# Editing an antibody Fv against a Trichoderma Cyanovirin-N domain-containing protein

Target, possibly a single domain of the protein: MQTKSFAALAIVALGQFIAGASANSGYAGSCTNIQIYPPDGNTNYWKIAADCKNNAGQTNLNTKINIDSCFSNSNGALVAQLNGSFHSSCTNIILTGTVLSASCRNTGGANVNTSIDTNNVIGNADGALYCFNQGNL

Starting Fv: VH: QVQLVQSGAEVKKPGASVKVSCKASGYKFKDYTIHWVRQAPGQRPEWMGWIFNSEDFLKYSQKFQDRVNLTRDTSASTVFMELINLRFEDTAIYYCIRYDKDMPWGQGTLVTVSS VL: EIVLTQSPLSLPVTLGQPASISCRSSQDLRISKDDFNLNWFQQRPGQSPRRLIYKASKRSSGVPDRFSGSGSGTDFTLRISRVEAEDIGVYYCMQGIRMKFTFGQGTRLEIK

Co-folded model of the target and the binder:
Amino acid sequence: MQTKSFAALAIVALGQFIAGASANSGYAGSCTNIQIYPPDGNTNYWKIAADCKNNAGQTNLNTKINIDSCFSNSNGALVAQLNGSFHSSCTNIILTGTVLSASCRNTGGANVNTSIDTNNVIGNADGALYCFNQGNL
Amino acid sequence: QVQLVQSGAEVKKPGASVKVSCKASGYKFKDYTIHWVRQAPGQRPEWMGWIFNSEDFLKYSQKFQDRVNLTRDTSASTVFMELINLRFEDTAIYYCIRYDKDMPWGQGTLVTVSS
Amino acid sequence: EIVLTQSPLSLPVTLGQPASISCRSSQDLRISKDDFNLNWFQQRPGQSPRRLIYKASKRSSGVPDRFSGSGSGTDFTLRISRVEAEDIGVYYCMQGIRMKFTFGQGTRLEIK
Repeated sequence: MQTKSFAALAIVALGQFIAGASANSGYAGSCTNIQIYPPDGNTNYWKIAADCKNNAGQTNLNTKINIDSCFSNSNGALVAQLNGSFHSSCTNIILTGTVLSASCRNTGGANVNTSIDTNNVIGNADGALYCFNQGNL
Repeated sequence: QVQLVQSGAEVKKPGASVKVSCKASGYKFKDYTIHWVRQAPGQRPEWMGWIFNSEDFLKYSQKFQDRVNLTRDTSASTVFMELINLRFEDTAIYYCIRYDKDMPWGQGTLVTVSS
Repeated sequence: EIVLTQSPLSLPVTLGQPASISCRSSQDLRISKDDFNLNWFQQRPGQSPRRLIYKASKRSSGVPDRFSGSGSGTDFTLRISRVEAEDIGVYYCMQGIRMKFTFGQGTRLEIK
């Protein structure tokens, strides 16, 4: 029943096997009100926040993750990378649904529009957002 | 030391507008957000919105969204709050606030709307 | 919108005695396993508000230890263990979930 390409796209009722989503991603399945926030007075990183269910059946409201810890700019493309610090070379940072978009500088010095679906990178563990299975720290 | 210094008190007539400034010092201006809150006499503080100082990224409260405009001048480390079409109930002290664990407030700017 | 309701609205106290102020939220303010987005502010006459407590129970820098906060979910309390003359003013609870603030009505603390 499970094919890699279809389970990544079609999913809904089957929680059986592998296929696109990993244990460390898919936060939109258990989180709502997904928003992005810029650096504030004490932090120098961008954040995604959401209302995420925890294991006790409660909702952690507007819980946040440092997304400079989840993404980097690789030659003008947003990619998942632990501690990638993407905003140091990207501007015009926008979140639409789960899709993070930015204008990122490539190795030639040009600014390139790029996007990545954060639902494939960020997960919810017990009401806390994380990225990278071993790098949630 | 973080400081938020606001412009002085203003007296306005109904239908006019007011623009209050908030000058920041003691940290990197462009790396933070500033909130605006007002407090009418004898009433609770009331949130108006916030602005991020490096890019056009902001949020207004639903109550004020048609009358408030938040802007910045990064070279002067200053945020501005403009409120248009003033009414008598807009008489209040207007505060800027840096949102973090310490939440420093500006000293406040009294805006009085009288005929 | 999250509504905060304080009680009492006026609190006469005797110097050296304890005082307690309650804040009830229209919805749960949980932001993590152990934290709630509930703040307490003190506004002395003629001054800007000063934050005393954040995350329901944590004291801000420079706040005397006679101030403490407690509570969870929708019910929160600010306690002053021994009221001093400098504590006169209005106390507000505030929540800032999604960077959108709402405040309680305020509790005016006076020496009787």

In the starting model, heavy-chain Trp50, Phe52 and Phe57 gathered around target Pro38, while heavy-chain Tyr32 lay against Asp40 and Gly41 in the same target loop. Light-chain Arg30 rested on target Gln58 and shared a backbone hydrogen bond with target Leu61. In light-chain CDR3, Ile97 covered target Leu61, Arg98 formed a salt bridge with target Asp51, and Met99 leaned on target Tyr37.

All structures and binding changes here came from a model's predictions, with nothing measured at the bench. Residues are numbered sequentially along each chain.

## Round 1

Light-chain Ser32Asn and Arg98Gln together made the modelled interaction far weaker. Ser32 had only grazed target Asn60, whereas Arg98 had engaged target Asp51 and Asn62. Losing the salt bridge was a plausible cause, but the edits were not separated and the variant could not be placed reliably.

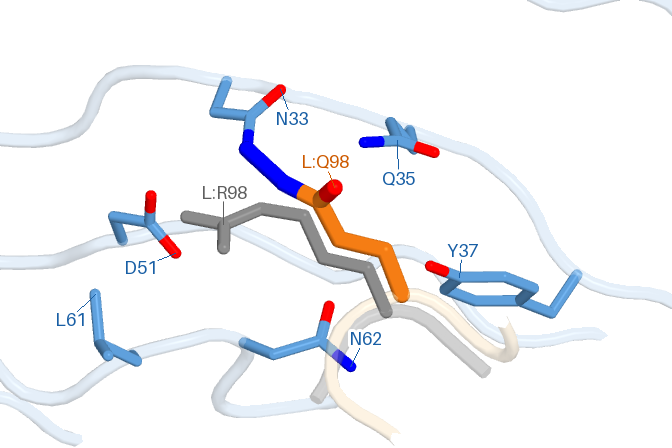
Light-chain Arg98Gln near target Asp51 and Asn62, with the old side chain gray, the new one orange and target residues blue. The close-ups each come from a single predicted structure, whose polar contacts are dashed; the text follows the consensus of the predictions, so the two can differ.

## Round 2

The predicted effect of light-chain Ile31Arg was negative. Isoleucine had brushed target Asn60, Leu61 and Thr63. Arginine brought a positive charge close to target Lys64, which suggested repulsion.

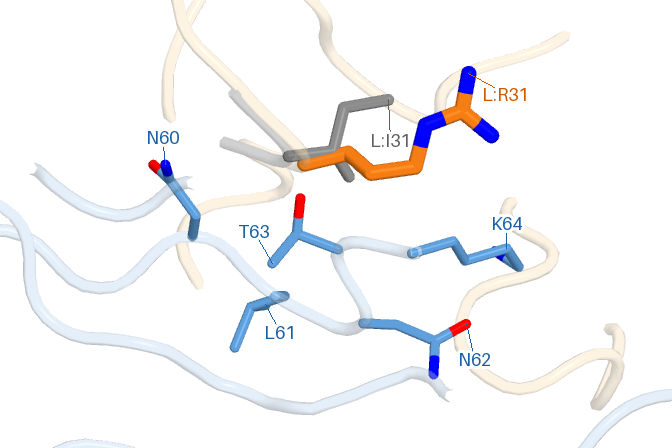
Light-chain Ile31Arg beside target residues Asn60 to Lys64.

## Round 3

Light-chain Ser32Ala left the score essentially unchanged and was not kept. Both side chains made only glancing contact with target Asn60, so the hydroxyl appeared dispensable. A backbone hydrogen bond between light-chain Arg98 and target Asn62 also disappeared at no evident cost.

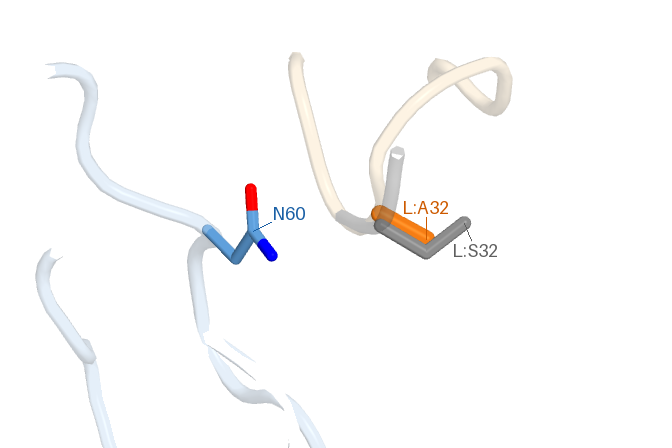
Light-chain Ser32Ala beside target Asn60.

## Round 4

Light-chain Ser32Gln with Ile97Gln was strongly disfavored by the calculation. No dependable binding arrangement emerged, so new contacts could not be read. Ile97 had given target Leu61 a hydrophobic partner, which polar glutamine may have replaced poorly, although either edit could have contributed.

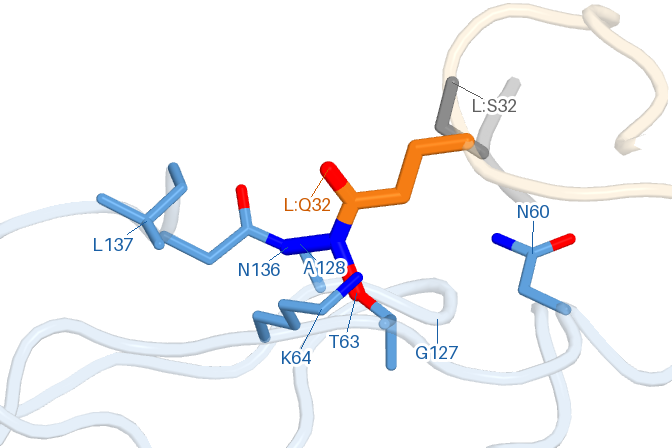
Light-chain Ser32Gln with target Asn60, Thr63, Lys64 and Ala128.

## Round 5

With light-chain Ser32His and Lys33Leu, the design was inferior by the score. Both original residues had skimmed target Asn60. Histidine also reached target Thr63, Gly127 and Ala128, but only loosely, and leucine found no lasting partner. Contacts came and went elsewhere, including a loss between heavy-chain Trp50 and target Pro38, so no single cause stood out.

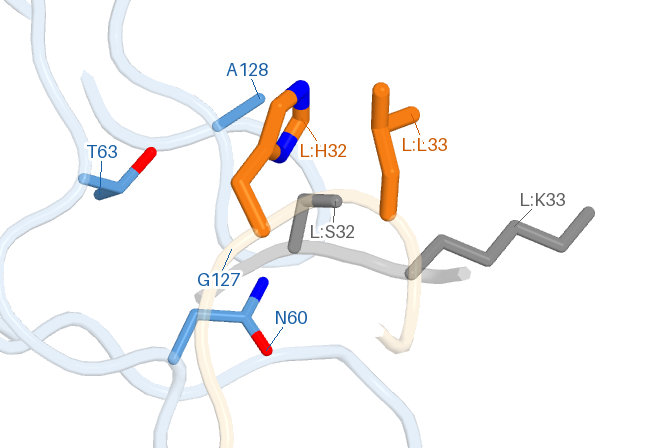
Light-chain Ser32His and Lys33Leu with target Asn60, Thr63, Gly127 and Ala128.

## Round 6

Light-chain Arg98Thr alone had a large negative predicted effect, and the model could no longer settle on a complex. Short, neutral threonine could not reproduce the salt bridge to target Asp51 and probably offered target Asn62 less surface. This isolated edit supported the suspicion raised about Arg98 in round 1.

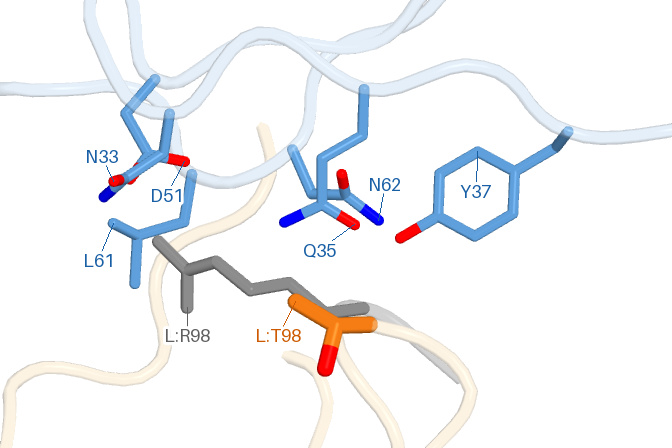
Light-chain Arg98Thr near target Tyr37, Asp51 and Asn62.

## Round 7

Light-chain Met99Glu made the modelled interaction stronger and entered the best design so far. Glutamate preserved methionine's packing against target Tyr37, added a hydrogen bond to it and formed a salt bridge with target Lys64. A side chain of similar reach with an acidic tip seemed to suit both neighbors.

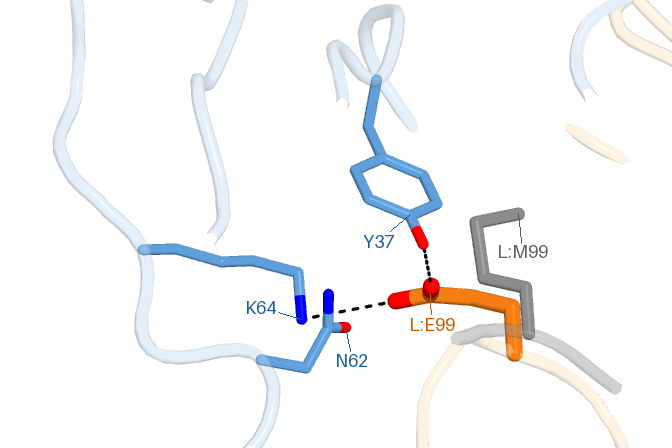
Light-chain Met99Glu with target Tyr37, Asn62 and Lys64.

## Round 8

Heavy-chain Asp56Gly was neutral in the calculation and was not carried forward. Neither residue held a steady contact with the target. Heavy-chain Asp31 and Tyr32 gained hydrogen bonds to target Gly41, while heavy-chain Phe57 left target Ile36 and Trp46, so gains and losses may have cancelled.

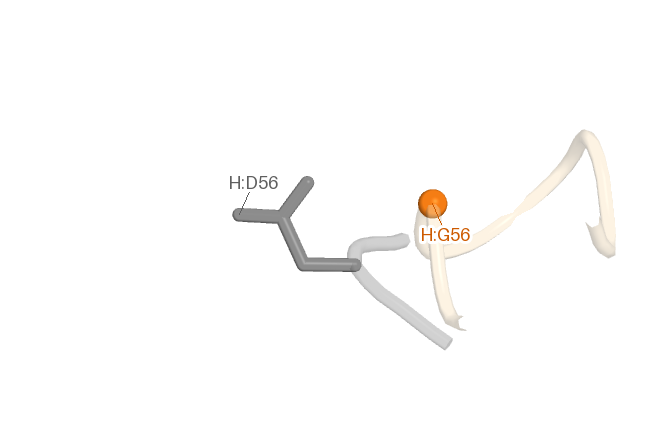
Heavy-chain Asp56Gly, with the old binder overlaid on the new pose and no target residue near enough to draw.

## Round 9

The score hardly moved with heavy-chain Lys59Gln, and lysine was retained. Its faint contact with target Gln35 vanished in the variant and had apparently contributed little.

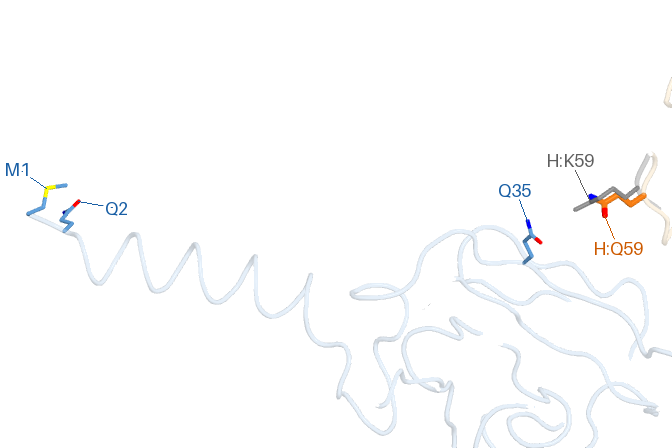
Heavy-chain Lys59Gln with target Met1, Gln2 and Gln35.

## Round 10

The calculation favored heavy-chain Thr33Gln with Glu55Arg, and both edits joined the best design so far. Position 33 gave up its hydrogen bond to the backbone of target Pro39 and now just grazed target Tyr37. Whereas Glu55 had brushed target Trp46 and Asn92, Arg55 lay against target Pro38 and took over the bond to Pro39.

The Fv also shifted, giving heavy-chain Lys30, Asp31 and Tyr32 new contacts around target Gly41 and Asn42, while heavy-chain Phe52 and Phe57 lost some packing. Arginine's long stem and hydrogen-donating tip plausibly suited this loop, but the gain belonged to the pair of edits.

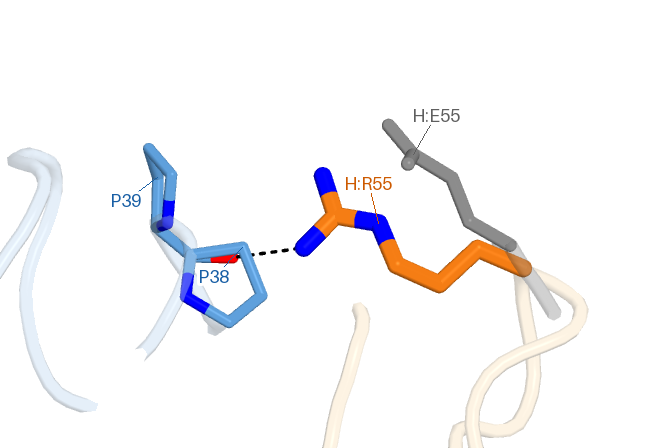
Heavy-chain Glu55Arg with target Pro38 and Pro39, the old binder overlaid on the new pose.

## Round 11

Light-chain Arg30Ser was far inferior by the score to the best design so far. Serine kept the backbone hydrogen bond with target Leu61 but lost arginine's packing and hydrogen bond with target Gln58. The long side chain therefore seemed to supply something the backbone could not.

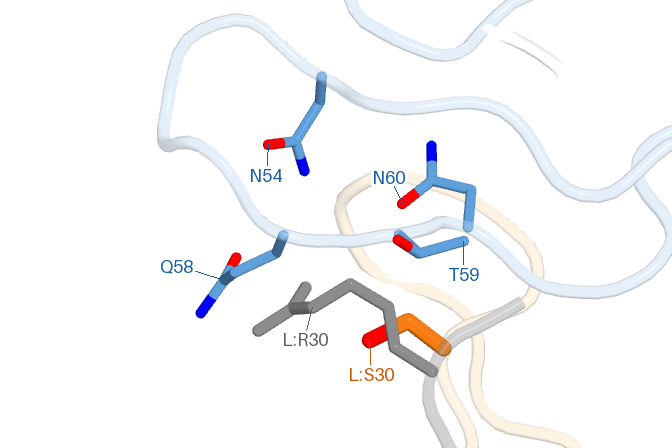
Light-chain Arg30Ser with target Asn54, Gln58, Thr59 and Asn60.

## Round 12

Heavy-chain Arg55Tyr and Asp100Asn weakened the modelled interaction. Tyrosine still covered target Pro38 and reached target Trp46, but lacked the hydrogen bond to target Pro39. Position 100 remained in marginal contact with target Asn42, while heavy-chain Lys30, Tyr32 and Tyr99 lost contacts at target Gly41 or Asn42. A looser hold on this loop was the likely cost, though neither edit was tested alone.

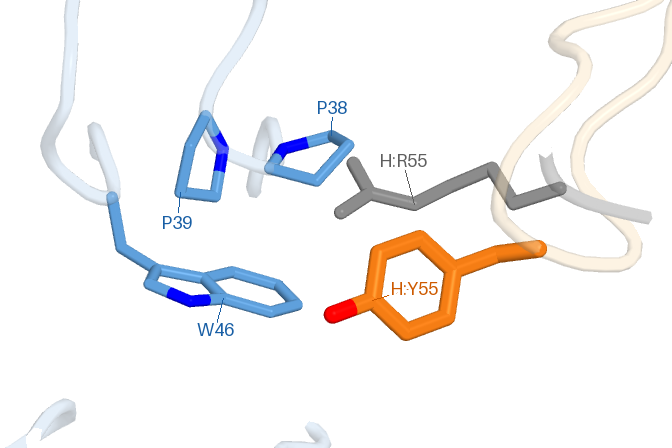
Heavy-chain Arg55Tyr with target Pro38, Pro39 and Trp46.

## Round 13

For light-chain Arg30Lys with Arg98Phe, the predicted effect was strongly negative. Lysine retained the charge and the backbone bond with target Leu61, yet lost target Gln58. Phenylalanine sat against target Asn33, Asp51 and Asn62 but could form no salt bridge. Either loss, or both, could have explained the drop.

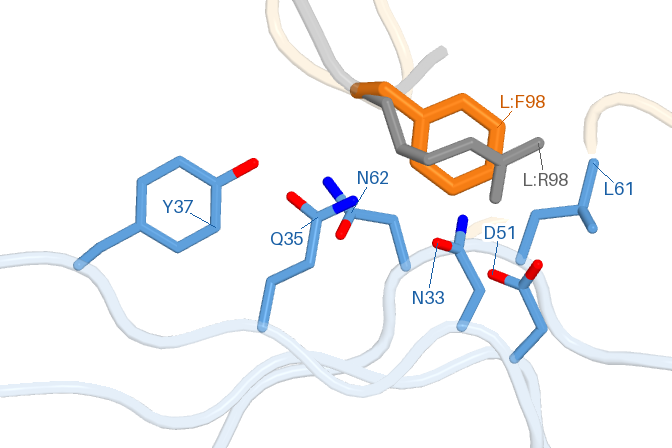
Light-chain Arg98Phe near target Asn33, Asp51 and Asn62.

## Round 14

Light-chain Ser32Val with Lys33Tyr was superior by the score, and both edits were kept. In place of serine's slight contact with target Asn60, valine nestled against target Thr63 and Ala128. Position 33 exchanged a glancing contact with target Asn60 for one with target Leu137. A compact nonpolar group at 32 plausibly fitted the target's methyl groups, although its contribution was not isolated.

Light-chain Arg30 gained packing against target Thr59 and lost its hydrogen bond to target Gln58, suggesting that this bond was not essential.

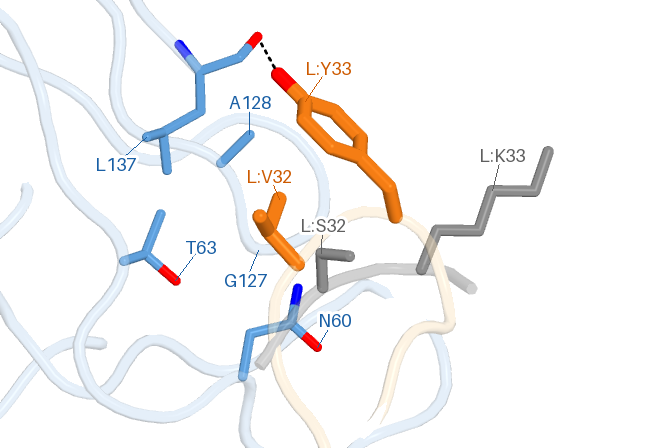
Light-chain Ser32Val and Lys33Tyr with target Asn60, Thr63, Ala128 and Leu137.

## Round 15

The modelled interaction became much weaker with heavy-chain Arg55Asn and light-chain Ile97Phe. Asparagine lost target Pro38 and Pro39 and merely skimmed target Trp46. Phenylalanine kept target Leu61 and added target Asn62, but the Fv moved, and light-chain Arg30 came away from target Gln58 and Thr59. Too little reach at 55 or too much bulk at 97 may have been responsible.

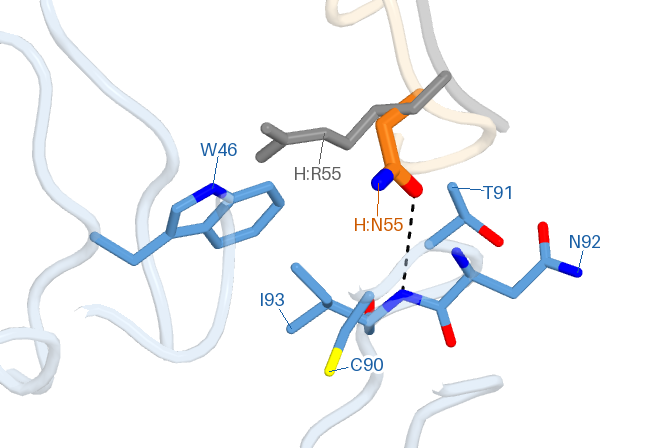
Heavy-chain Arg55Asn with target Trp46 and Cys90 to Ile93, the old binder overlaid on the new pose.

## Round 16

Light-chain Arg30Ser, repeated on the best design so far, was heavily disfavored by the calculation. This time the backbone bond with target Leu61 disappeared along with the packing across target Gln58 to Asn60. The Fv shifted, and despite some new contacts, heavy-chain Arg55 lost its packing with target Pro38. Arg30 may thus have helped orient the whole binder.

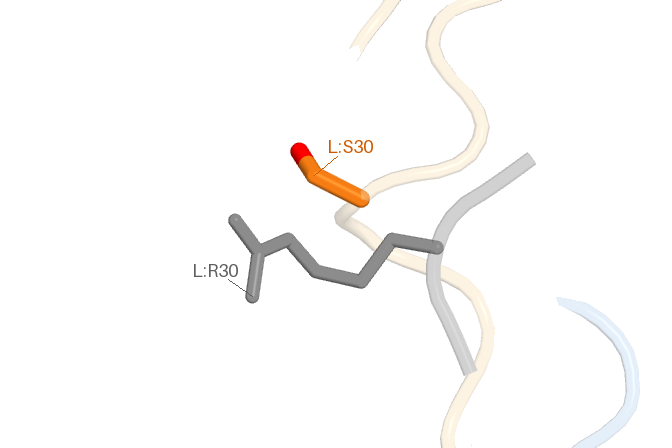
Light-chain Arg30Ser, with the old binder overlaid on the new pose and no target residue within drawing distance.

## The resulting design

The overall best design came from round 14 and was far superior to the start by the score. It carried heavy-chain Thr33Gln and Glu55Arg with light-chain Ser32Val, Lys33Tyr and Met99Glu, and its interface was predicted with confidence.

Final Fv: VH: QVQLVQSGAEVKKPGASVKVSCKASGYKFKDYQIHWVRQAPGQRPEWMGWIFNSRDFLKYSQKFQDRVNLTRDTSASTVFMELINLRFEDTAIYYCIRYDKDMPWGQGTLVTVSS VL: EIVLTQSPLSLPVTLGQPASISCRSSQDLRIVYDDFNLNWFQQRPGQSPRRLIYKASKRSSGVPDRFSGSGSGTDFTLRISRVEAEDIGVYYCMQGIREKFTFGQGTRLEIK

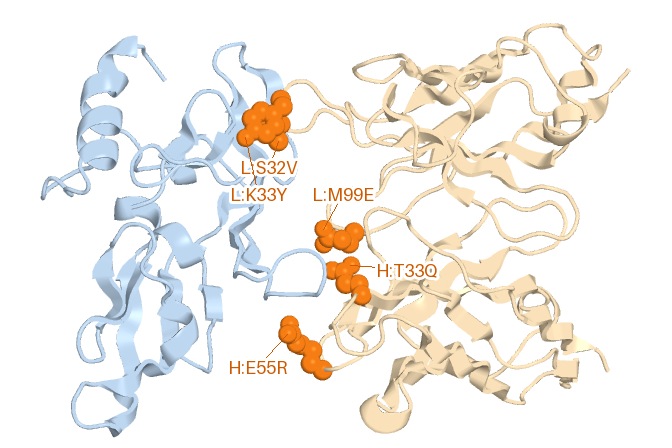
The whole final complex, with the target pale blue, the binder pale orange and side chains that differ from the start as orange spheres.

## What this target wanted from a binder

The predictions favored complementary charges in light-chain CDR3: arginine at 98 for target Asp51, and glutamate at 99 for target Lys64 and Tyr37. They also favored a long arginine at light-chain 30, lying along target Gln58 to Asn60. Single edits supported each of these choices.

Paired edits gave less direct support for isoleucine at light-chain 97 against target Leu61, and for valine at light-chain 32, accompanied by Tyr33, against target Thr63 and Ala128. At the target loop from Pro38 to Asn42, the favored arrangement had heavy-chain Arg55, introduced with Gln33, bonding to the backbone. Heavy-chain Phe52 and Phe57 covered target Pro38, and heavy-chain residues 30 to 32 and Tyr99 held the loop's far end.

The calculation disfavored shortening light-chain Arg30, replacing light-chain Arg98 with the neutral residues tried, and placing a positive charge at light-chain 31 near target Lys64. Pairs that replaced heavy-chain Arg55 or light-chain Ile97 also lowered predicted binding, whereas the edits at heavy-chain 56 and 59 made little difference.